Mutations in an antibody Fv directed at an HxlR-family transcriptional regulator

A tyrosine on one helix of the target, an HxlR-family transcriptional regulator from Bacteroidota, sits among the side chains of the starting antibody's first light-chain loop. The site extends from there across neighbouring helical surface to an acidic patch of strand and loop. Nothing here has been assayed: all structures and effects on binding are predicted by a model.

Target sequence: MKQEAAYVCTVKDQEDLKYLQDTLYVISGKWRPQVMVAIYNGNHRYREIAKSIPGITFRMLSKELKEMEMNKLILREQDPDFPKTVTYNLTEYCASLYPLIQTMVKWAKSHREALK

Starting Fv: VH: QVQLVESGGGVVRPGRSLRLSCAASGFTFKDHSMNWVRQAPGKGLEWVAYISANVNVTYYRDSVKGRFTISRDDSKNTLYLQMNSLRTEDTAVYYCARPPKVRYLGGKKIVDSAVWGLGTTVTVSS VL: DIVMTQSPLSLSVTPGEPASISCRSSQSLLIMGRKSYLDWYLQKPGHSPQLLIYLASNRDSGVPDRFSGSGSGTEYTLKISRVEAEDVGVYYCMQTAQPPFTFGQGTKLEIK

This is the structural model for those sequences.
Amino acid sequence: MKQEAAYVCTVKDQEDLKYLQDTLYVISGKWRPQVMVAIYNGNHRYREIAKSIPGITFRMLSKELKEMEMNKLILREQDPDFPKTVTYNLTEYCASLYPLIQTMVKWAKSHREALK
Amino acid sequence: QVQLVESGGGVVRPGRSLRLSCAASGFTFKDHSMNWVRQAPGKGLEWVAYISANVNVTYYRDSVKGRFTISRDDSKNTLYLQMNSLRTEDTAVYYCARPPKVRYLGGKKIVDSAVWGLGTTVTVSS
Amino acid sequence: DIVMTQSPLSLSVTPGEPASISCRSSQSLLIMGRKSYLDWYLQKPGHSPQLLIYLASNRDSGVPDRFSGSGSGTEYTLKISRVEAEDVGVYYCMQTAQPPFTFGQGTKLEIK
Repeated sequence: MKQEAAYVCTVKDQEDLKYLQDTLYVISGKWRPQVMVAIYNGNHRYREIAKSIPGITFRMLSKELKEMEMNKLILREQDPDFPKTVTYNLTEYCASLYPLIQTMVKWAKSHREALK
Repeated sequence: QVQLVESGGGVVRPGRSLRLSCAASGFTFKDHSMNWVRQAPGKGLEWVAYISANVNVTYYRDSVKGRFTISRDDSKNTLYLQMNSLRTEDTAVYYCARPPKVRYLGGKKIVDSAVWGLGTTVTVSS
Repeated sequence: DIVMTQSPLSLSVTPGEPASISCRSSQSLLIMGRKSYLDWYLQKPGHSPQLLIYLASNRDSGVPDRFSGSGSGTEYTLKISRVEAEDVGVYYCMQTAQPPFTFGQGTKLEIK
């Protein structure tokens, strides 16, 4: 069997393919970066987050927040003194994505230059 | 009270291994990222390794990568640093450190302050 | 790696007078135009480090209000409005914007 390209453009093995797919699932939501940035910028309540993201519907935001919570990217808390007040915070787990995000941005800048 | 207590330091010859432990108390250890920081005699602070909360994402300074392993056991509230292939330049006081953390609840800002242990001394000499 | 450079490296101050320590980073520590990931620590003689300032400008609990932090991007300053004898020690800035995390060289503060 003849090898194709000079450089590898895939994962090492089938187990690693599953991990790559998990990563893409966690980071690839249509609204996910915008919701992350909205919370980072100080919007911690549902309506504040929604207002800060043009074009997002409450249905879309609710889905994003549920998925982000399930993936441990955010912490949803009710204030025990004011139970109607729900607050969202980015977790330390979410912060662990920063080096990956920086690498993706670096590649994307090079990619955009390559397409000029 | 919030407390970090290091142990496991000692005097060893180059090429040997040591395992440092850091016992945490007074806070929810599993929710906090942790650092090891060292200080050579008469020198400044030097970050060694980091481990995240919950997922155990780790980072190392280049000079220890491949030789040192940071780990945690959340059921024992304990942070570890396994130090292999020790060199004389690894001689230092090693501190266990919890970085500061900020979150918001309603209109309230909640701050978990940084906490440092007293350090454990590692001496690597021939 | 982000290199942190402190200035001055040594400072001798008359009690009651102000002091100022600067810290420069080789890359911006400001994320999303919002938070600067720069902390200030004091290590008193014979003690482990203690946090003074987090996220460039926020005093830690129990830190006297004569300590203040300012700056953004690549330049940061710690000010002590009136130095007291208990302020003696070595001051470090530390960046936590990206690994590897790095400290400045330290600034030794002494009383004249």

Binder residues carry the prefix HC (heavy chain) or LC (light chain), and residues without a prefix belong to the target. Numbering is sequential along each chain and follows no antibody scheme. The starting Fv is the first running best.

Round 1. LC R34G removes a CDR-L1 arginine that rests against target N41 and hydrogen-bonds to its backbone. With this mutation, the binder is predicted to bind the target less tightly, and the starting design is retained. The variant cannot be placed reliably on the target, so its contacts are unknown. Glycine presumably gives up the reach to N41 and may also loosen the loop.

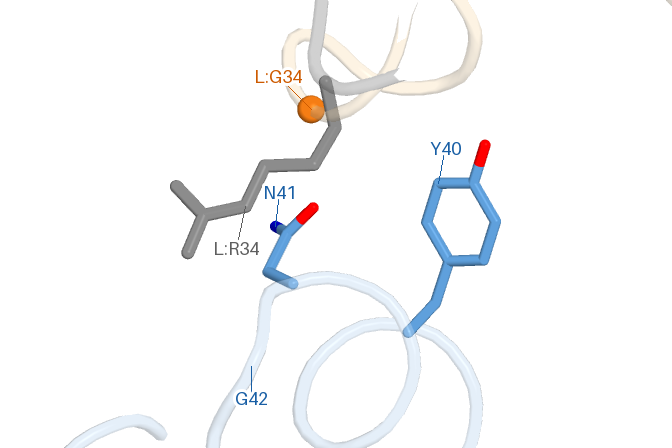
LC R34G near target Y40, N41 and G42, with the old side chain in gray, the new residue in orange and the target residues in blue. Throughout, dashed lines are the polar contacts of just the one model drawn; the discussion ignores those that don't recur across predictions.

Round 2. HC R103N replaces a CDR-H3 arginine that lies against target E77 and N89 and forms a salt bridge with E77. The mutation is expected to leave the binder holding the target far less tightly, and it is dropped. No dependable bound arrangement emerges. Asparagine is short and neutral, which makes loss of the charge pair a likely cause.

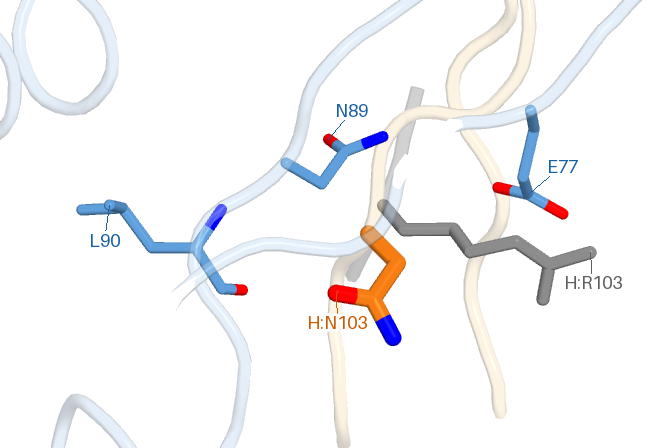
HC R103N, superimposed on the earlier design's pose, with target E77, N89 and L90.

Round 3. LC I31L/R34G changes an isoleucine that touches target Y40 and again removes the arginine at target N41. If these mutations go ahead, the running best is predicted to remain much the better binder, so neither is kept. The variant's position on the target is uncertain. The penalty exceeds that of LC R34G alone, suggesting that altered branching at LC position 31 has a cost, at least when the arginine is absent.

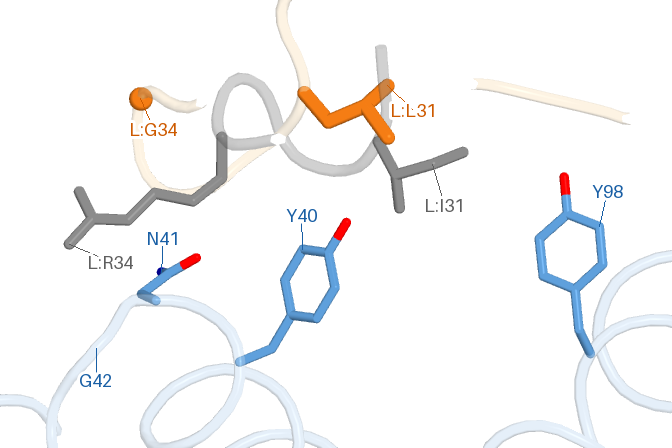
LC I31L/R34G with target Y40, N41, G42 and Y98.

Round 4. LC A97L enlarges a CDR-L3 alanine that only grazes target Y98. Relative to the running best, the mutation makes the Fv a better predicted binder, and it is carried forward. The leucine now packs against Y98, probably filling space beside the ring that a methyl group leaves open. Elsewhere, LC Q98 also meets target Y98, HC V57 reaches Y93 and LC R34 adds a hydrogen bond to N41, while HC K108 loses its salt bridge to D81.

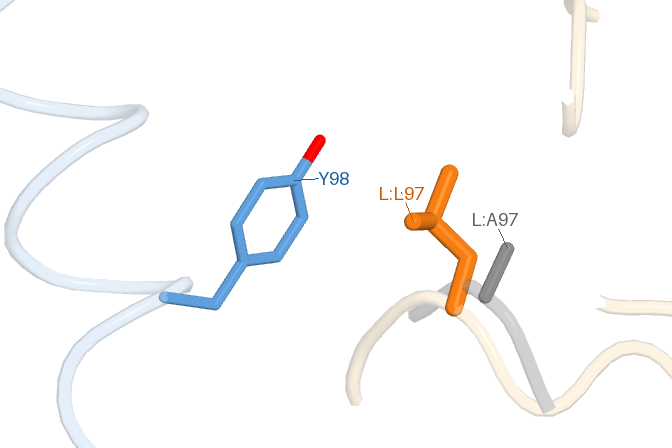
LC A97L with target Y98.

Round 5. HC Y104F/LC L97V alters both CDR3 loops. The tyrosine leans on target H44 and makes a backbone hydrogen bond to N89, and the leucine contacts Y98. The modelled interaction loses a great deal of strength against the running best, which stands. The new contacts cannot be assigned with confidence. Valine may be too short to cover Y98, or the tyrosine hydroxyl may matter, but this pair does not separate the two.

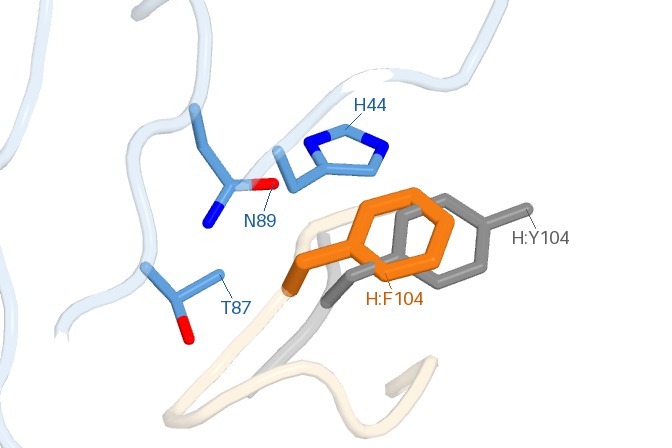
HC Y104F, superimposed on the earlier design's pose, with target H44, T87 and N89.

Round 6. HC L105H/LC L97W puts rings in place of two leucines, the first touching target E77 and the second Y98. With these mutations, the binder is predicted to bind far less tightly, and both leucines stay. The model gives no trustworthy placement. Tryptophan could be too bulky for the space beside Y98, and histidine could fit poorly at E77; either or both may be responsible.

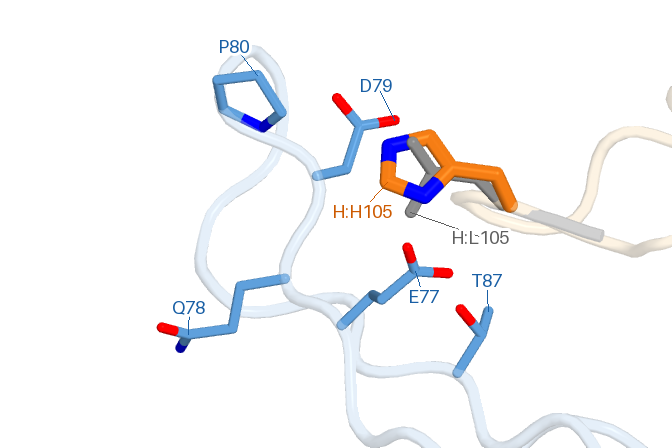
HC L105H with target E77, Q78, D79, P80 and T87.

Round 7. HC K101P replaces a CDR-H3 lysine that makes only glancing contact with target E92. By the model's estimate, the mutation leaves the Fv binding much less tightly, and it is set aside. The bound geometry is unresolved, and so slight a contact hardly explains the loss. A third consecutive proline may instead distort the loop that presents HC R103 and HC Y104.

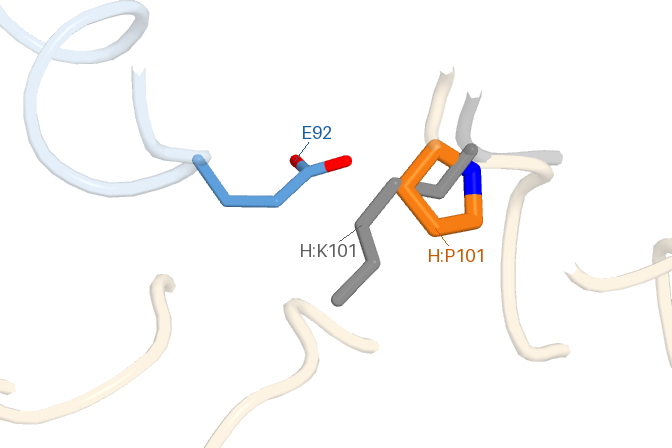
HC K101P with target E92.

Round 8. LC R34P replaces the arginine that now lies against target N41 and hydrogen-bonds to both its backbone and its side chain. If this mutation goes ahead, the running best is expected to be the better binder by a wide margin, so the arginine remains. No reliable complex is obtained. Proline cannot donate these hydrogen bonds, and its ring may also force CDR-L1 out of shape.

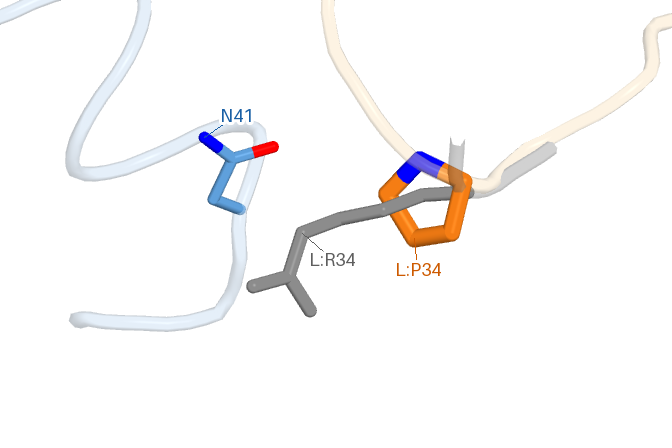
LC R34P with target N41.

Round 9. HC K101Y/LC I31L changes the lysine that skims target E92 and the isoleucine that now touches both Y40 and Y98. Relative to the running best, the pair gives a roughly equivalent predicted binder and is not adopted. The tyrosine rests on E92 and hydrogen-bonds to the backbone of L90, while the leucine keeps both ring contacts and adds a backbone hydrogen bond to Y40. LC R34 also gains contact with Y40, and HC V57 leaves Y93. The added contacts bring no evident net benefit, although opposing effects of the two mutations cannot be excluded.

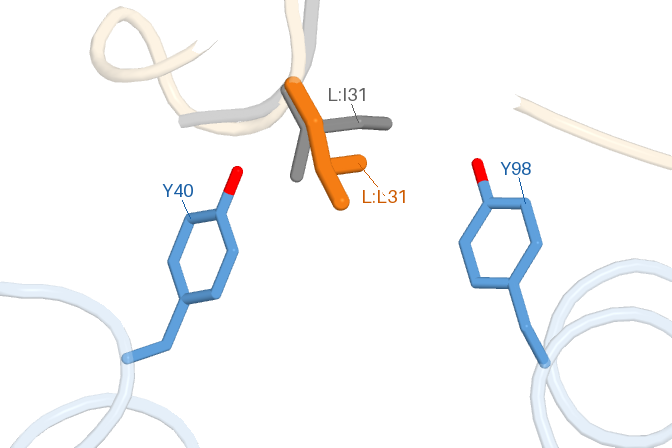
LC I31L with target Y40 and Y98.

Round 10. LC M32F replaces a CDR-L1 methionine lying against target V37 and Y40. The computed interaction keeps about the strength of the running best, which is left unchanged. Phenylalanine retains Y40 but exchanges V37 for Y98 and I101. Among other shifts, HC V55 gains K72 and LC I31 gains Q102, whereas LC L97 loses Y98, and HC V57 and HC Y59 lose S96. The larger ring seems to redistribute packing without improving it.

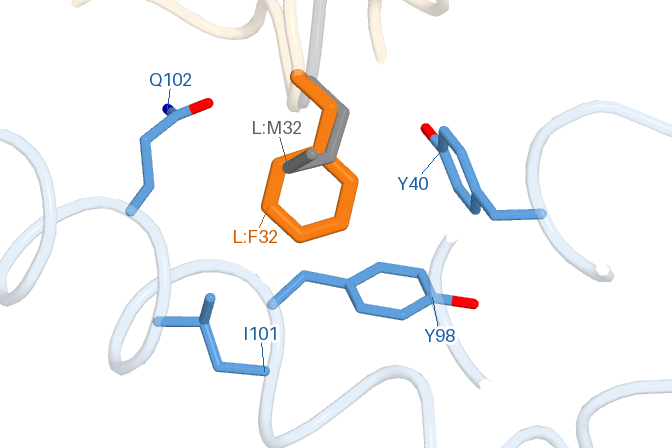
LC M32F, with the earlier binder superimposed on the new pose, beside target Y40, Y98, I101 and Q102.

Round 11. LC M32L/K35H changes the same methionine at target V37 and Y40, along with a lysine that also touches Y40. With these mutations, the binder is predicted to bind more tightly, and both enter the running best. Each new side chain keeps its predecessor's partners. LC R34 gives up its hydrogen bond to the N41 side chain, but settles against Y40 and bonds to its backbone. Less flexible side chains may seat the loop better around Y40, though neither mutation can be credited alone.

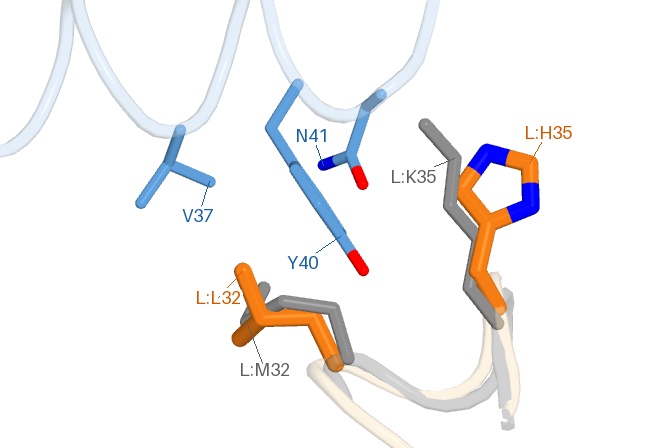
LC M32L/K35H with target V37, Y40 and N41.

Round 12. HC V55A trims a CDR-H2 valine that sits against target Y93. The mutation is expected to leave the Fv binding far less tightly, and the valine is retained. The variant has no well-defined position on the target. Alanine is probably too small to maintain the nonpolar contact with the Y93 ring.

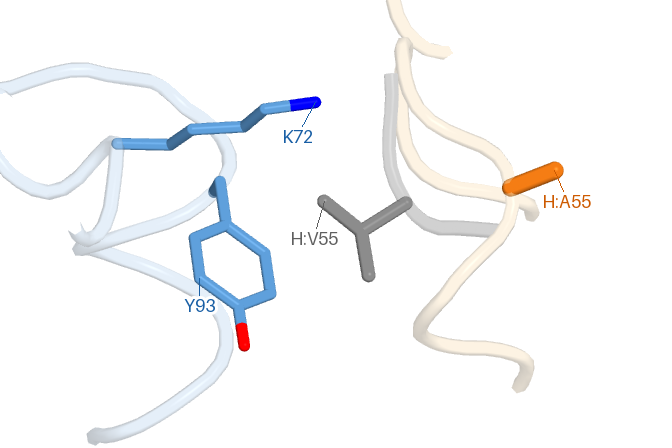
HC V55A, superimposed on the earlier design's pose, with target K72 and Y93.

Round 13. HC S52I/K101Y replaces a CDR-H2 serine with no consistent target contact and the lysine that now rests on target E92. If the pair goes ahead, the running best is predicted to be outperformed, so both mutations are carried forward. The isoleucine packs against E92 and Y93, the tyrosine only brushes L75, and HC V57 loses contact with S96. Added packing on the helix is a plausible explanation, but neither mutation is tested alone, and the tyrosine may contribute through loop shape.

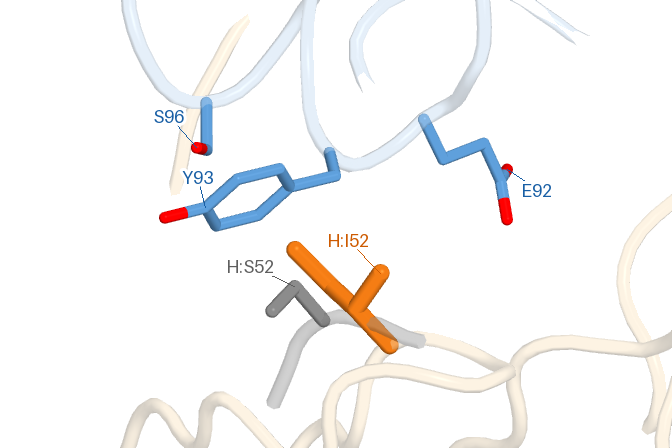
HC S52I with target E92, Y93 and S96.

Round 14. LC I31S puts a small polar residue in place of the isoleucine that contacts target Y40 and Y98. Relative to the running best, this makes the Fv a poorer predicted binder, and it is not kept. Serine hydrogen-bonds to Y40 through both backbone and side chain but packs against neither ring, and LC L32 loses V37. The polar bonds, which must compete with water, apparently fail to repay the lost hydrophobic contact.

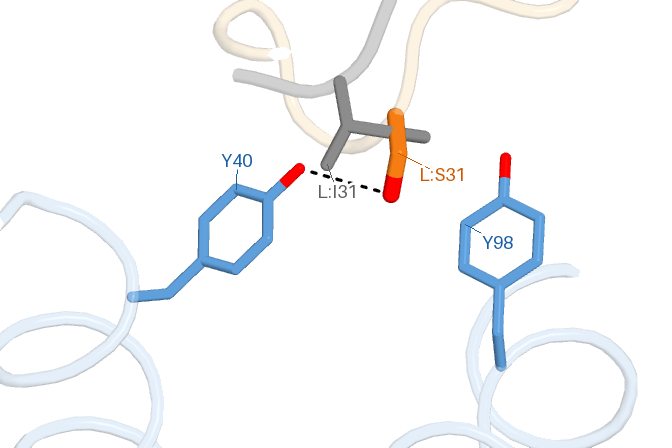
LC I31S with target Y40 and Y98.

Round 15. HC K108N/LC L97D changes a CDR-H3 lysine in marginal contact with target D81 and the leucine on Y98. The predicted interaction loses much of its strength against the running best, and the pair is discarded. Neither new residue holds a persistent contact, HC R103 no longer packs against E77, and HC L105 parts from D79. Aspartate is probably a poor substitute for leucine beside an aromatic ring. Both mutations also make the binder more negative against a partly acidic site, so the cause may be shared.

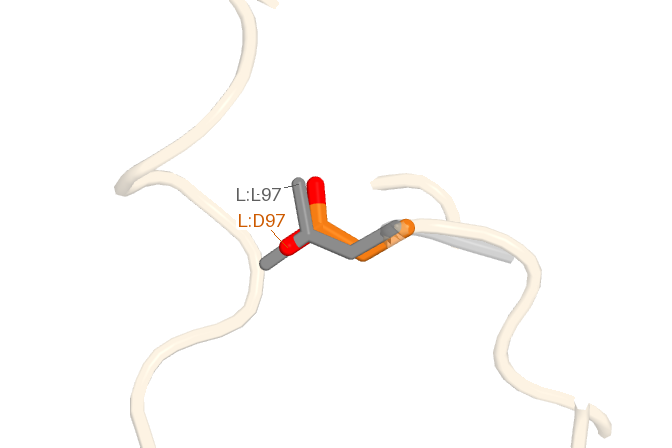
LC L97D, with the earlier binder superimposed on the new pose and no target residue near enough to be drawn.

Round 16. HC Y104P replaces the tyrosine that leans on target H44 and bonds through its backbone to N89. With this mutation, the binder is modelled as binding less tightly, and the tyrosine stays. Proline preserves the hydrogen bond and touches both H44 and N89. HC K108 gains a salt bridge to D79, while HC R103 loses its packing against E77. These mixed changes do not settle the cause, but the smaller ring and the disturbance of the adjacent arginine are both candidates.

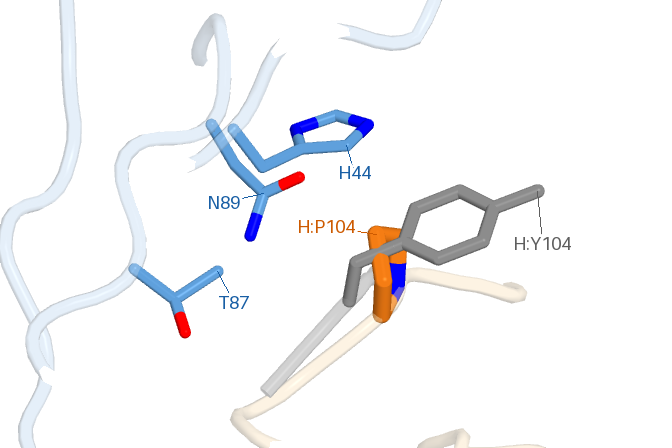
HC Y104P with target H44, T87 and N89.

Round 17. HC V55M/LC R34S changes the valine now touching target K72 and Y93, and the arginine that lies along Y40 and N41 and bonds to both backbones. The pair is expected to leave the Fv binding less tightly and is not adopted. Methionine keeps the valine's partners, while serine touches Y40 and hydrogen-bonds to N41 but lacks the bonds to the target backbone. HC Y101 gains contact with E92, and HC R103 loses its packing against E77. A cost from removing LC R34 would agree with rounds 1 and 8, although the methionine may also contribute.

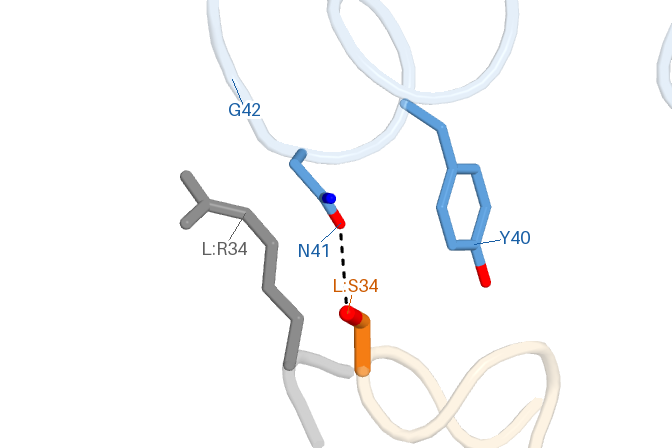
LC R34S with target Y40, N41 and G42.

The best design overall is that of round 13, which carries HC S52I/K101Y and LC M32L/K35H/A97L. It is predicted to bind far better than the starting Fv, and its interface is modelled with moderate confidence.

Final Fv: VH: QVQLVESGGGVVRPGRSLRLSCAASGFTFKDHSMNWVRQAPGKGLEWVAYIIANVNVTYYRDSVKGRFTISRDDSKNTLYLQMNSLRTEDTAVYYCARPPYVRYLGGKKIVDSAVWGLGTTVTVSS VL: DIVMTQSPLSLSVTPGEPASISCRSSQSLLILGRHSYLDWYLQKPGHSPQLLIYLASNRDSGVPDRFSGSGSGTEYTLKISRVEAEDVGVYYCMQTLQPPFTFGQGTKLEIK

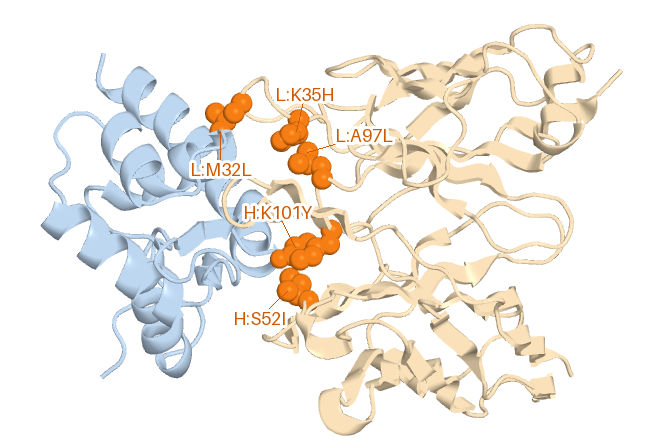
The whole final complex, with the target in pale blue, the binder in pale orange and the side chains that differ from the start as orange spheres.

Around target Y40 and Y98, the predictions favor medium-sized hydrophobic side chains: isoleucine at LC 31, leucine at LC 97, and leucine at LC 32 paired with histidine at LC 35. LC Y37 adds packing and a hydrogen bond to Y40, though it is never varied. LC 34 is best served by arginine, a long donor that reaches the target backbone at Y40 and N41.

On the heavy chain, the predictions favor aliphatic packing near target E92 and Y93, from valine at HC 55 and isoleucine at HC 52, the latter tested only with tyrosine at HC 101. HC S33 and HC Y50 supply hydrogen bonds to E92. At the acidic patch, the favored arrangement has arginine at HC 103 paired with E77, tyrosine at HC 104 against H44, leucine at HC 105 against E77 and D79, and CDR-H3 backbone bonds to T87 and N89. The predictions argue against removing either arginine, shrinking the hydrophobic residues at HC 55 or LC 31, and placing proline at HC 101, HC 104 or LC 34. Valine, tryptophan and aspartate at LC 97 also warrant caution, although each is seen only alongside a second mutation.